Biochemist: The target is a nicotinamidase-related amidase from Actinomycetes: MTHTDRVGTTTLLEIDWQNWIADIGHDRSAADRAREVRHAARVRGWPVVCTRYLSRDPADQPRFDPDSPAASFLTGLGPEPGDPVVTKHDRDIFDVPETASVLARLGTDRLVLTGVMTDHGVALAARAAAARGLAVTVVADACAATSAGAHDDTLAGLRAAGAQVLGTAELVSR

The starting design is a 64-residue minibinder: MTKDEALEKLSEYYDEVKYNEESEVTMTQAMDIIKIVPSLEDEMTEEEKKTFQEFKQFLVDKYL

Modelled complex:
């Protein structure tokens, strides 16, 4: 086996595991899968980065206040001490300059993605990461969209564009 | 809130969002039903399930 010249870091990027968004996902079990992926990431020493989608409008208190019942993270899918949190106000987390800075500081070569929604923030993050030269893995059953159809169609498109798409069981068995 | 009340509110909010481009259904109002309606799946008609799916799409389109 030839010696590899480079060792990179895999980072788990968890997209918007907030109560109101997860509650409208097509697959309520995706959060349980995301918790399993997070556990595997911790065991493997993969940094975990949480994203959060908030309104800029103070009159939209349920989405403006990160501690509101709607906007707060699901149990087990919020940041632990030391986990970076990147807040976005638009769909694509890579439009927030902090995202690239955090990933560069972590030495990230590969993103593993979980989150909601598959066809919105997750897909945008996957495509933006790939455009930046990152290897992308999407954990299919740890993501949810508004419908199963939108979910499946989006994942097929991401796979056709070069992302690795696999299930939680395959990921955690490695 | 009772299951009948939650399903009535779903229908009411769906009608408002479907026929009012400037809908004033807020996330606070939506939270009343998105927390409860999924647990009612076994008691929902096919039409109610479709209504809930379309309401979820409205929330995605407006708020995500």
């Amino acid at each position: 086996m030839t010696h590899t010249d480079r060792v990179g870091t895999t980072t788990l990027l968890e997209i918007d595991w907030q109560n109101w968004i997860a509650d409208i996902g097509h697959d309520r079990s995706a959060a349980d899968r995301a918790r399993e992926v997070r556990h595997a990431a911790r065991v493997r020493g993969w940094p975990v980065v949480c994203t959060r989608y908030l309104s800029r409008d103070p009159a939209d208190q349920p989405r403006f206040d990160p501690d509101s019942p709607a906007a707060s993270f699901l149990t087990g899918l919020g940041p632990e001490p030391g986990d970076p949190v990147v807040t976005k106000h638009d769909r694509d987390i890579f439009d927030v300059p902090e995202t690239a800075s955090v990933l560069a500081r972590l030495g990230t070569d590969r993103l593993v993605l979980t989150g909601v929604m598959t066809d919105h923030g997750v897909a945008l993050a996957a495509r933006a990461a790939a455009a930046r030269g990152l290897a992308v893995t999407v954990v299919a059953d740890a993501c949810a969209a508004t419908s199963a159809g939108a979910h499946d169609d989006t994942l097929a498109g991401l796979r056709a564009a070069g992302a690795q798409v696999l299930g939680t069981a395959e990921l955690v068995s490695r | 809130m009772t299951k009948d009340e939650a399903l009535e509110k779903l229908s009411e909010y769906y009608d408002e969002v479907k026929y009012n481009e400037e809908s004033e259904v807020t996330m606070t109002q939506a939270m009343d039903i998105i927390k409860i309606v999924p647990s009612l799946e076994d008691e929902m008609t096919e039409e109610e399930k479709k209504t809930f799916q379309e309401f979820k799409q409205f929330l995605v389109d407006k708020y995500l």

Structural biologist: All structures and outcomes here are predicted by computation, and none has been checked by experiment.

Biochemist: What does K56R do in the binder's third helix?

Structural biologist: K56 rests against the target's I24. With arginine, the design is predicted to bind worse. The variant cannot be placed reliably on the target, so there are no new contacts to explain this, but keeping the positive charge appears insufficient.

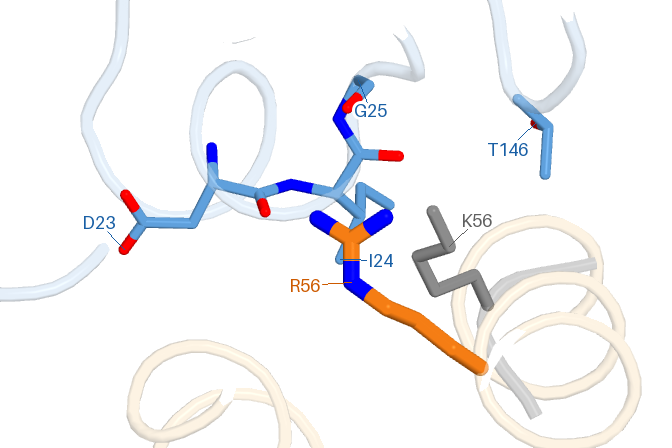
K56R, with the variant laid onto the earlier pose, shows the old side chain in gray, the new one in orange, and target residues D23, I24, G25 and T146 in blue. The close-ups each come from a single predicted structure, whose polar contacts are dashed; the text counts only contacts that most of the models share.

Biochemist: And K56M at the same position?

Structural biologist: This swaps the lysine touching target I24 for an uncharged chain of similar length. The modelled interface deteriorates, and the binder's placement is again uncertain. Perhaps the site needs both lysine's slender shape and its charged tip, as each replacement offers only one.

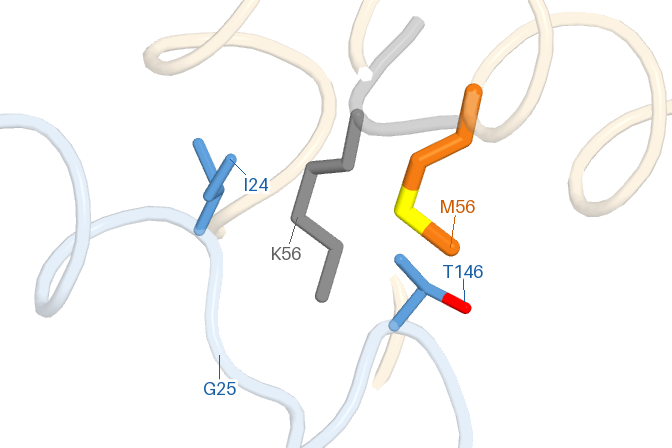
K56M is shown beside target residues I24, G25 and T146.

Biochemist: What about L64I, at the binder's C-terminus?

Structural biologist: L64 nestles among the target's W20, I21, Y53 and M117, while its backbone hydrogen-bonds to target Y53 and R91. The change is predicted to be harmful, so the starting design stays. No dependable pose emerges, though isoleucine branches closer to the backbone and may fit this pocket less easily.

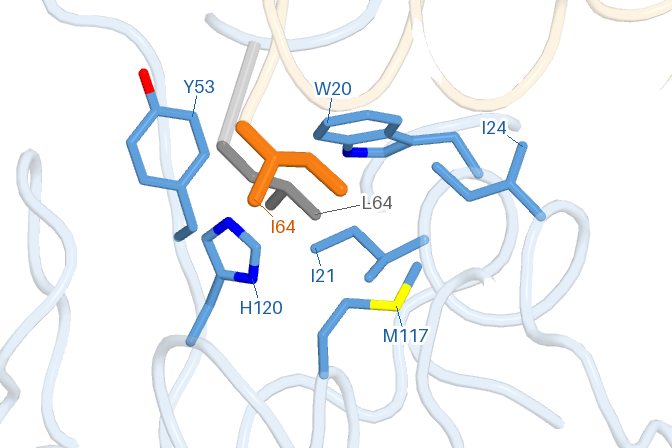
L64I is shown among target residues W20, I21, I24, Y53, M117 and H120.

Biochemist: How does M31F fare in the second helix?

Structural biologist: M31 touches the target's A70. The modelled interface improves, making this the best design so far. F31 lies against target W20 and I24, a nonpolar patch that probably suits a broad aromatic ring. Binder K35 now meets target D23, and binder K56 trades its nonpolar contact with target I24 for hydrogen bonds to the target backbone at I24 and T146. Binder Q53 loses its bond to target T146, and binder V60 leaves target H120.

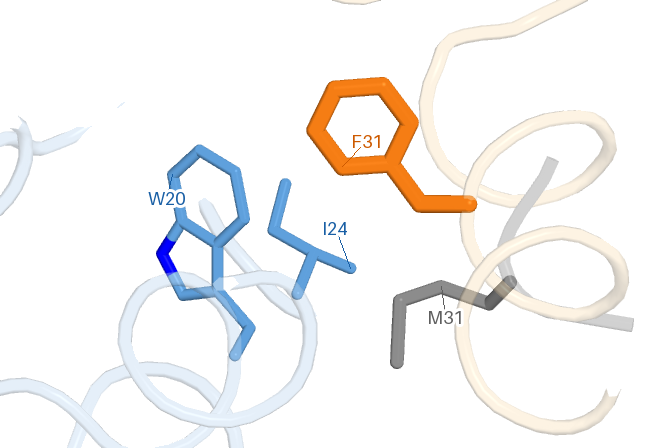
M31F is shown near target W20 and I24, with the old binder laid onto the new pose.

Biochemist: With F31 in place, what do T28S and P38L do together?

Structural biologist: Both sit in the second helix, where T28 hydrogen-bonds to target R63 and P38 now has no consistent partner. The variant is expected to be a stronger binder, and both changes carry forward. S28 keeps a bond to target R63, rests against it, and bonds to target D60 through both side chain and backbone. L38 reaches target I24, as does the chain of binder K56 again. Binder M27 gains contact with target Y53, and binder D32 forms a salt bridge with target R63. The richer polar network and the extra nonpolar cover could each help, but I cannot separate their contributions.

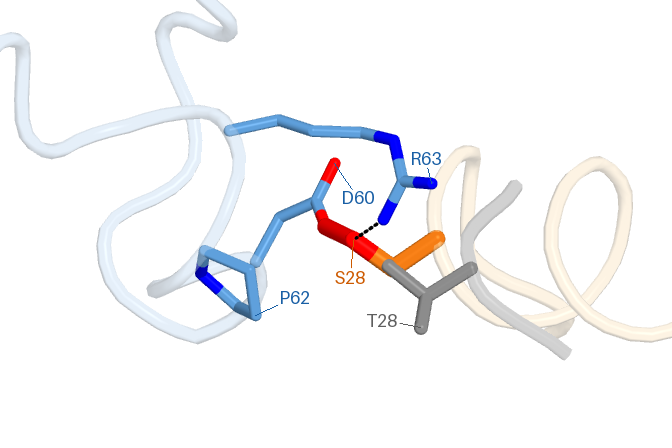
T28S is shown with target residues D60, P62 and R63.

Biochemist: What happens with V60I in the third helix?

Structural biologist: V60 leans on the target's T146. This variant is predicted to bind worse than the best design so far. I60 reaches target I24 and M117 as well, but binder K56 stops resting against I24, and binder Y63 loses a backbone hydrogen bond to target Y53. The extra carbon may crowd its neighbours.

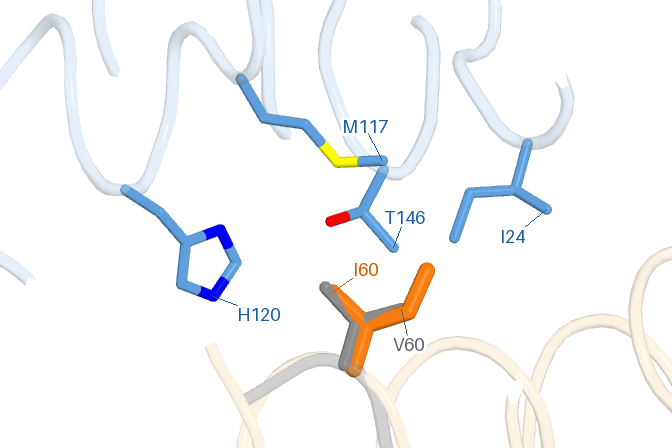
V60I is shown amid target residues I24, M117, H120 and T146.

Biochemist: And Y14H, in the first helix?

Structural biologist: Y14 makes no lasting contact with the target. Even so, the modelled interface deteriorates sharply. H14 makes none either, but the binder shifts: its S28 loses hydrogen bonds to target D60 and R63, and its F31 picks up target P69 and A70. The tyrosine may support the binder's own fold, although the contacts do not establish that.

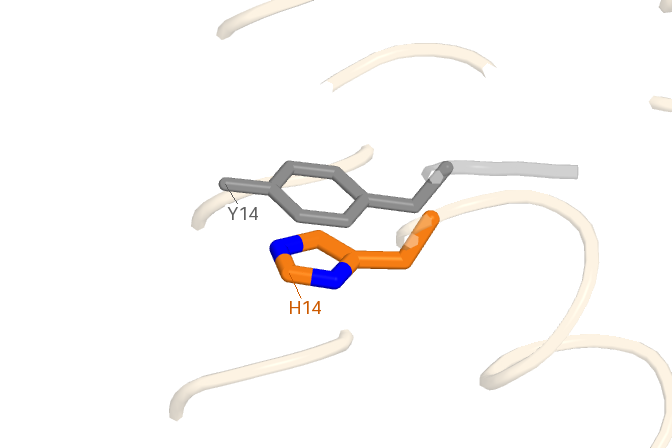
Y14H is shown with the old binder laid onto the new pose and no target residue near enough to draw.

Biochemist: What does D61E do in the third helix?

Structural biologist: D61 hydrogen-bonds to target H120 and, through its backbone, to target R91, while sitting near the target's similarly charged D119. The variant is expected to be a much weaker binder. E61 keeps the backbone bond and gains a salt bridge with R91, but gives up H120. Binder Y63 and L64 also lose contacts with target Y53. The longer chain probably favors a different partner at the expense of the C-terminal fit.

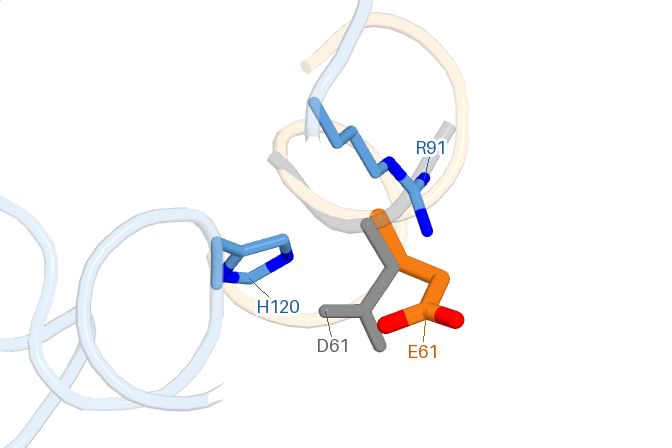
D61E is shown beside target residues R91 and H120.

Biochemist: How about L64F?

Structural biologist: In the best design so far, L64 touches target W20, Y53, M117 and H120, with a backbone bond to target R91. The change is predicted to be harmless but brings no gain, so leucine stays. F64 keeps those partners, except that it exchanges H120 for target I21, while binder M27 and S28 lose contacts with target R63. The pocket seems able to accept a larger nonpolar group.

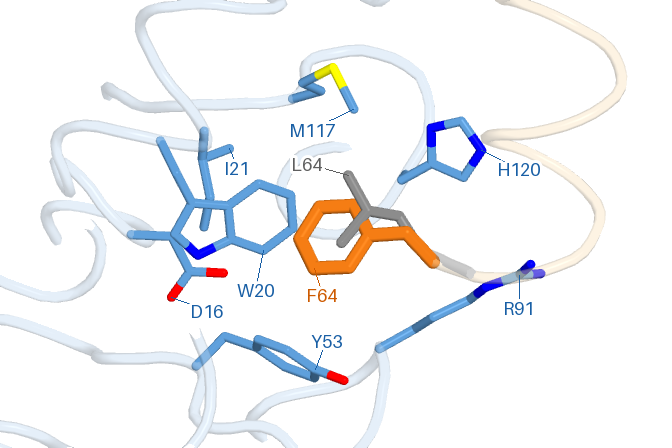
L64F is shown among target residues D16, W20, I21, Y53, R91, M117 and H120.

Biochemist: What comes of pairing S28R with Q57E?

Structural biologist: S28 bonds to target D60 and R63, while Q57, in the third helix, bonds to target D119 and touches target T146. The variant is predicted to bind far worse. R28 touches target D60 and P62 and bonds to the target backbone at A59, but brings positive charge close to R63. E57 stays against T146 and bonds to target S147 instead of D119, and binder K56 loses its hold on T146. Charge repulsion could matter at either site, so neither change can be blamed alone.

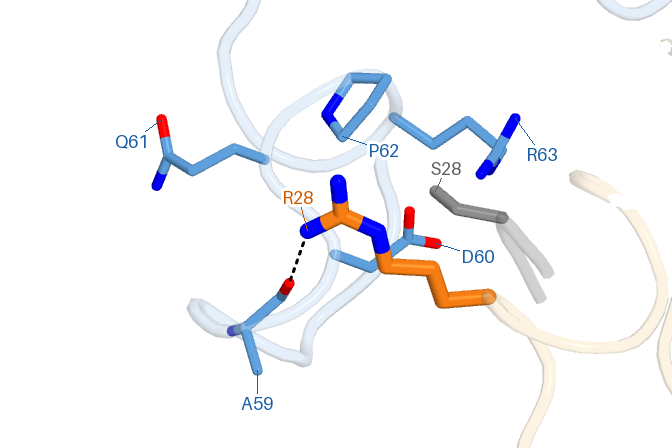
S28R is shown along the target stretch from A59 to R63.

Biochemist: And S28N by itself?

Structural biologist: It replaces the same serine linking target D60 and R63. The modelled interface holds about level, and serine is retained. N28 still bonds to R63 and reaches the target backbone at D60 and Q61, suggesting that another compact, neutral hydrogen-bonding group can do the job.

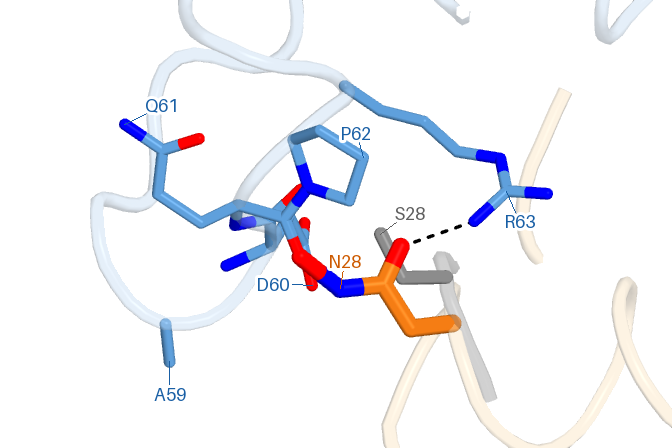
S28N is shown with target residues A59, D60, Q61, P62 and R63.

Biochemist: What about L64S?

Structural biologist: The leucine occupies the pocket lined by target W20, Y53, M117 and H120. Serine is predicted to be harmful. S64 preserves the backbone bond to target R91 but touches only H120 of that lining. It probably leaves too much nonpolar surface uncovered, which leucine and phenylalanine both bury.

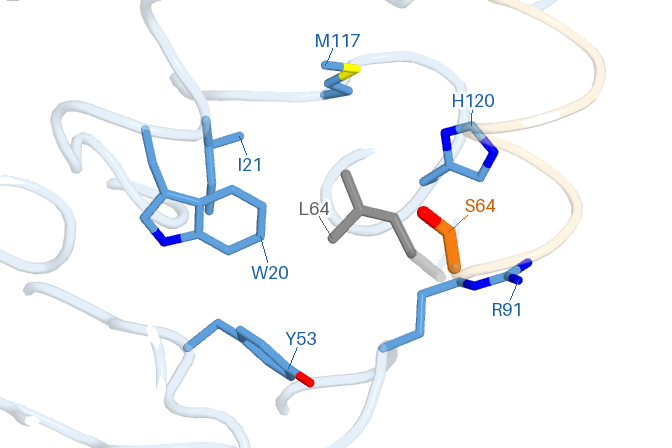
L64S is shown among target residues W20, I21, Y53, R91, M117 and H120.

Biochemist: How does I34E fare in the second helix?

Structural biologist: I34 sits against the target's I24. With glutamate, the design is expected to be a far weaker binder. E34 forms a salt bridge with target R63, and binder E41 forms another with target R28, but the binder moves and its M27 leaves target W20 and Y53. A charge probably suits the nonpolar patch poorly, and the new salt bridges apparently cannot compensate.

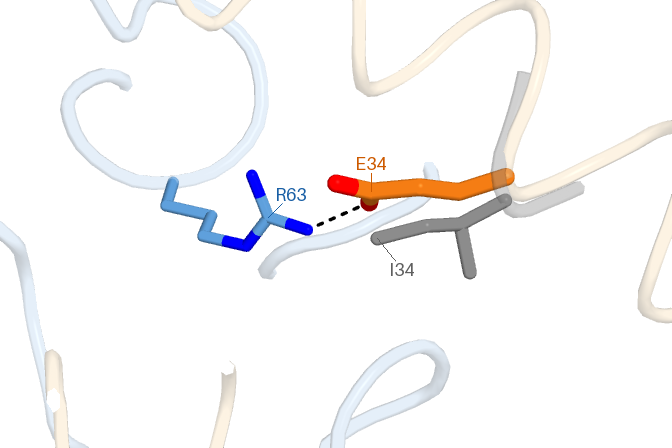
I34E is shown near target R63, with the old binder laid onto the new pose.

Biochemist: What does V60Y do?

Structural biologist: It replaces the valine resting on target T146. The modelled interface deteriorates greatly. Y60 touches target I24 and T146 and bonds to the backbone of I24, while binder K56 loses its own bond there and binder I34 loses contact with I24. As with isoleucine, extra bulk seems to displace neighbours, here more severely.

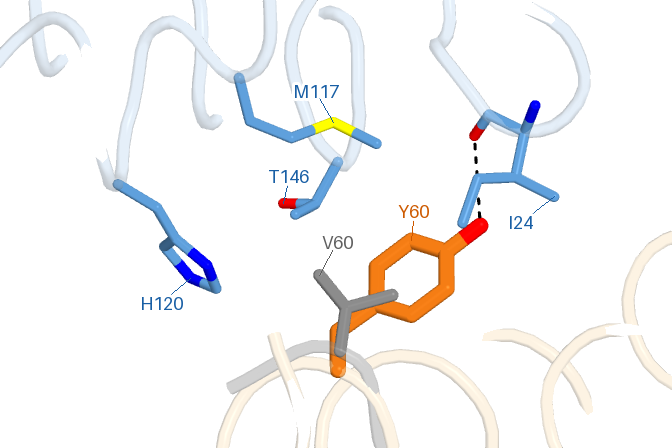
V60Y is shown beside target residues I24, M117, H120 and T146.

Biochemist: And Q53R, in the third helix?

Structural biologist: Q53 now only grazes target T146 and S147. The change is predicted to be helpful and joins the best design so far. R53 has no persistent partner on the target, so the contacts do not explain the gain.

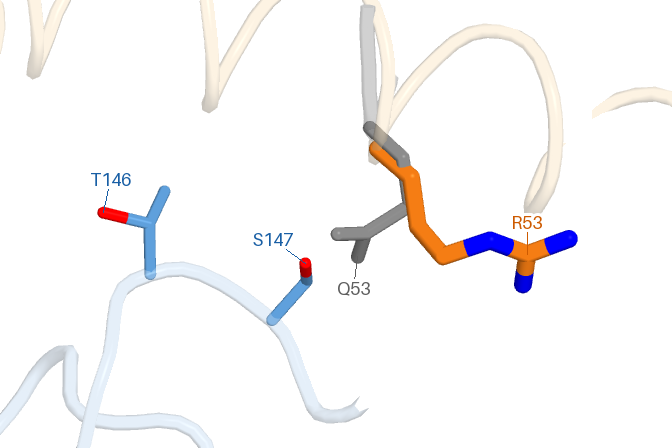
Q53R is shown near target residues T146 and S147.

Biochemist: What happens with E21G, in a binder loop?

Structural biologist: E21 has no regular contact with the target. The variant is predicted to bind worse, so glutamate stays. G21 has no partner either. Binder Q57 gains a bond to target S147, but binder S28 loses its backbone bond to target D60, and binder L64 leaves target Y53. Glycine might loosen the loop leading into the second helix, though that is conjecture.

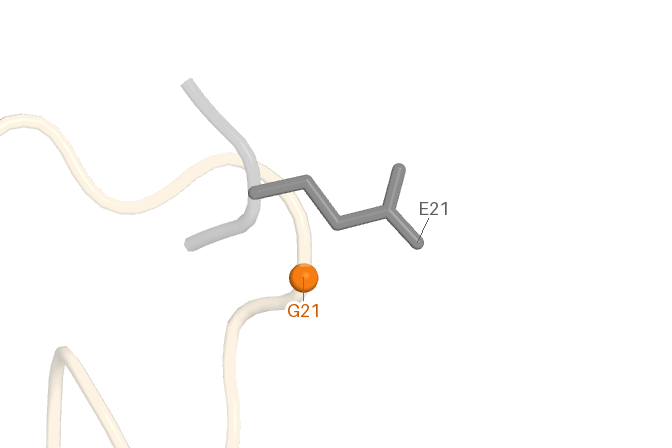
E21G is shown with no target residue close enough to draw.

Biochemist: Which design comes out best overall?

Structural biologist: The one carrying T28S, M31F, P38L and Q53R. It is predicted to bind far better than the start, and its interface is modelled with confidence.

Its sequence is: MTKDEALEKLSEYYDEVKYNEESEVTMSQAFDIIKIVLSLEDEMTEEEKKTFREFKQFLVDKYL

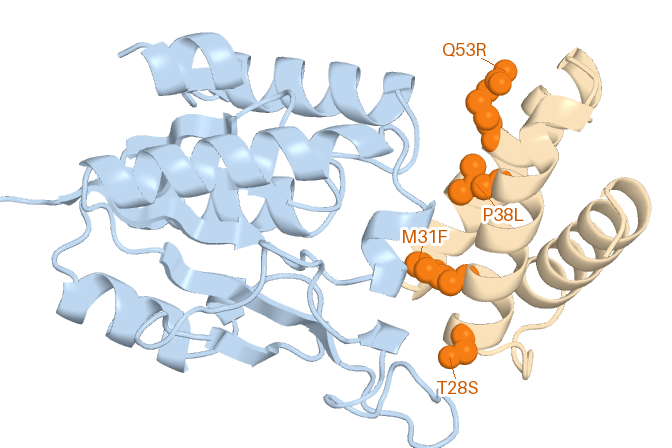
The final complex shows the target in pale blue and the binder in pale orange, with side chains that differ from the start as orange spheres.

Biochemist: So what does this target want from a binder?

Structural biologist: The predictions favor nonpolar cover over target W20 and I24, supplied by the binder's M27, aromatic F31, I34 and L38. Beside that patch, they favor serine or asparagine at binder position 28, bonding to target D60 and R63. Binder D32 and K35 add salt bridges to target R63 and D23, respectively.

Along the binder's third helix, they favor lysine at 56 for the target backbone at I24 and T146, a small valine at 60, and aspartate at 61 for target H120, with glutamine at 57 meeting target D119. Binder position 64 suits leucine or phenylalanine against target Y53 and M117, rather than isoleucine or serine. They also favor the binder's Y14, E21 and R53, despite their lack of stable target partners.

They disfavor a negative charge at binder position 34, extra bulk at 60, a longer acid at 61, and S28R combined with Q57E. Each of these makes new contacts in the models, but at the cost of ones already in place.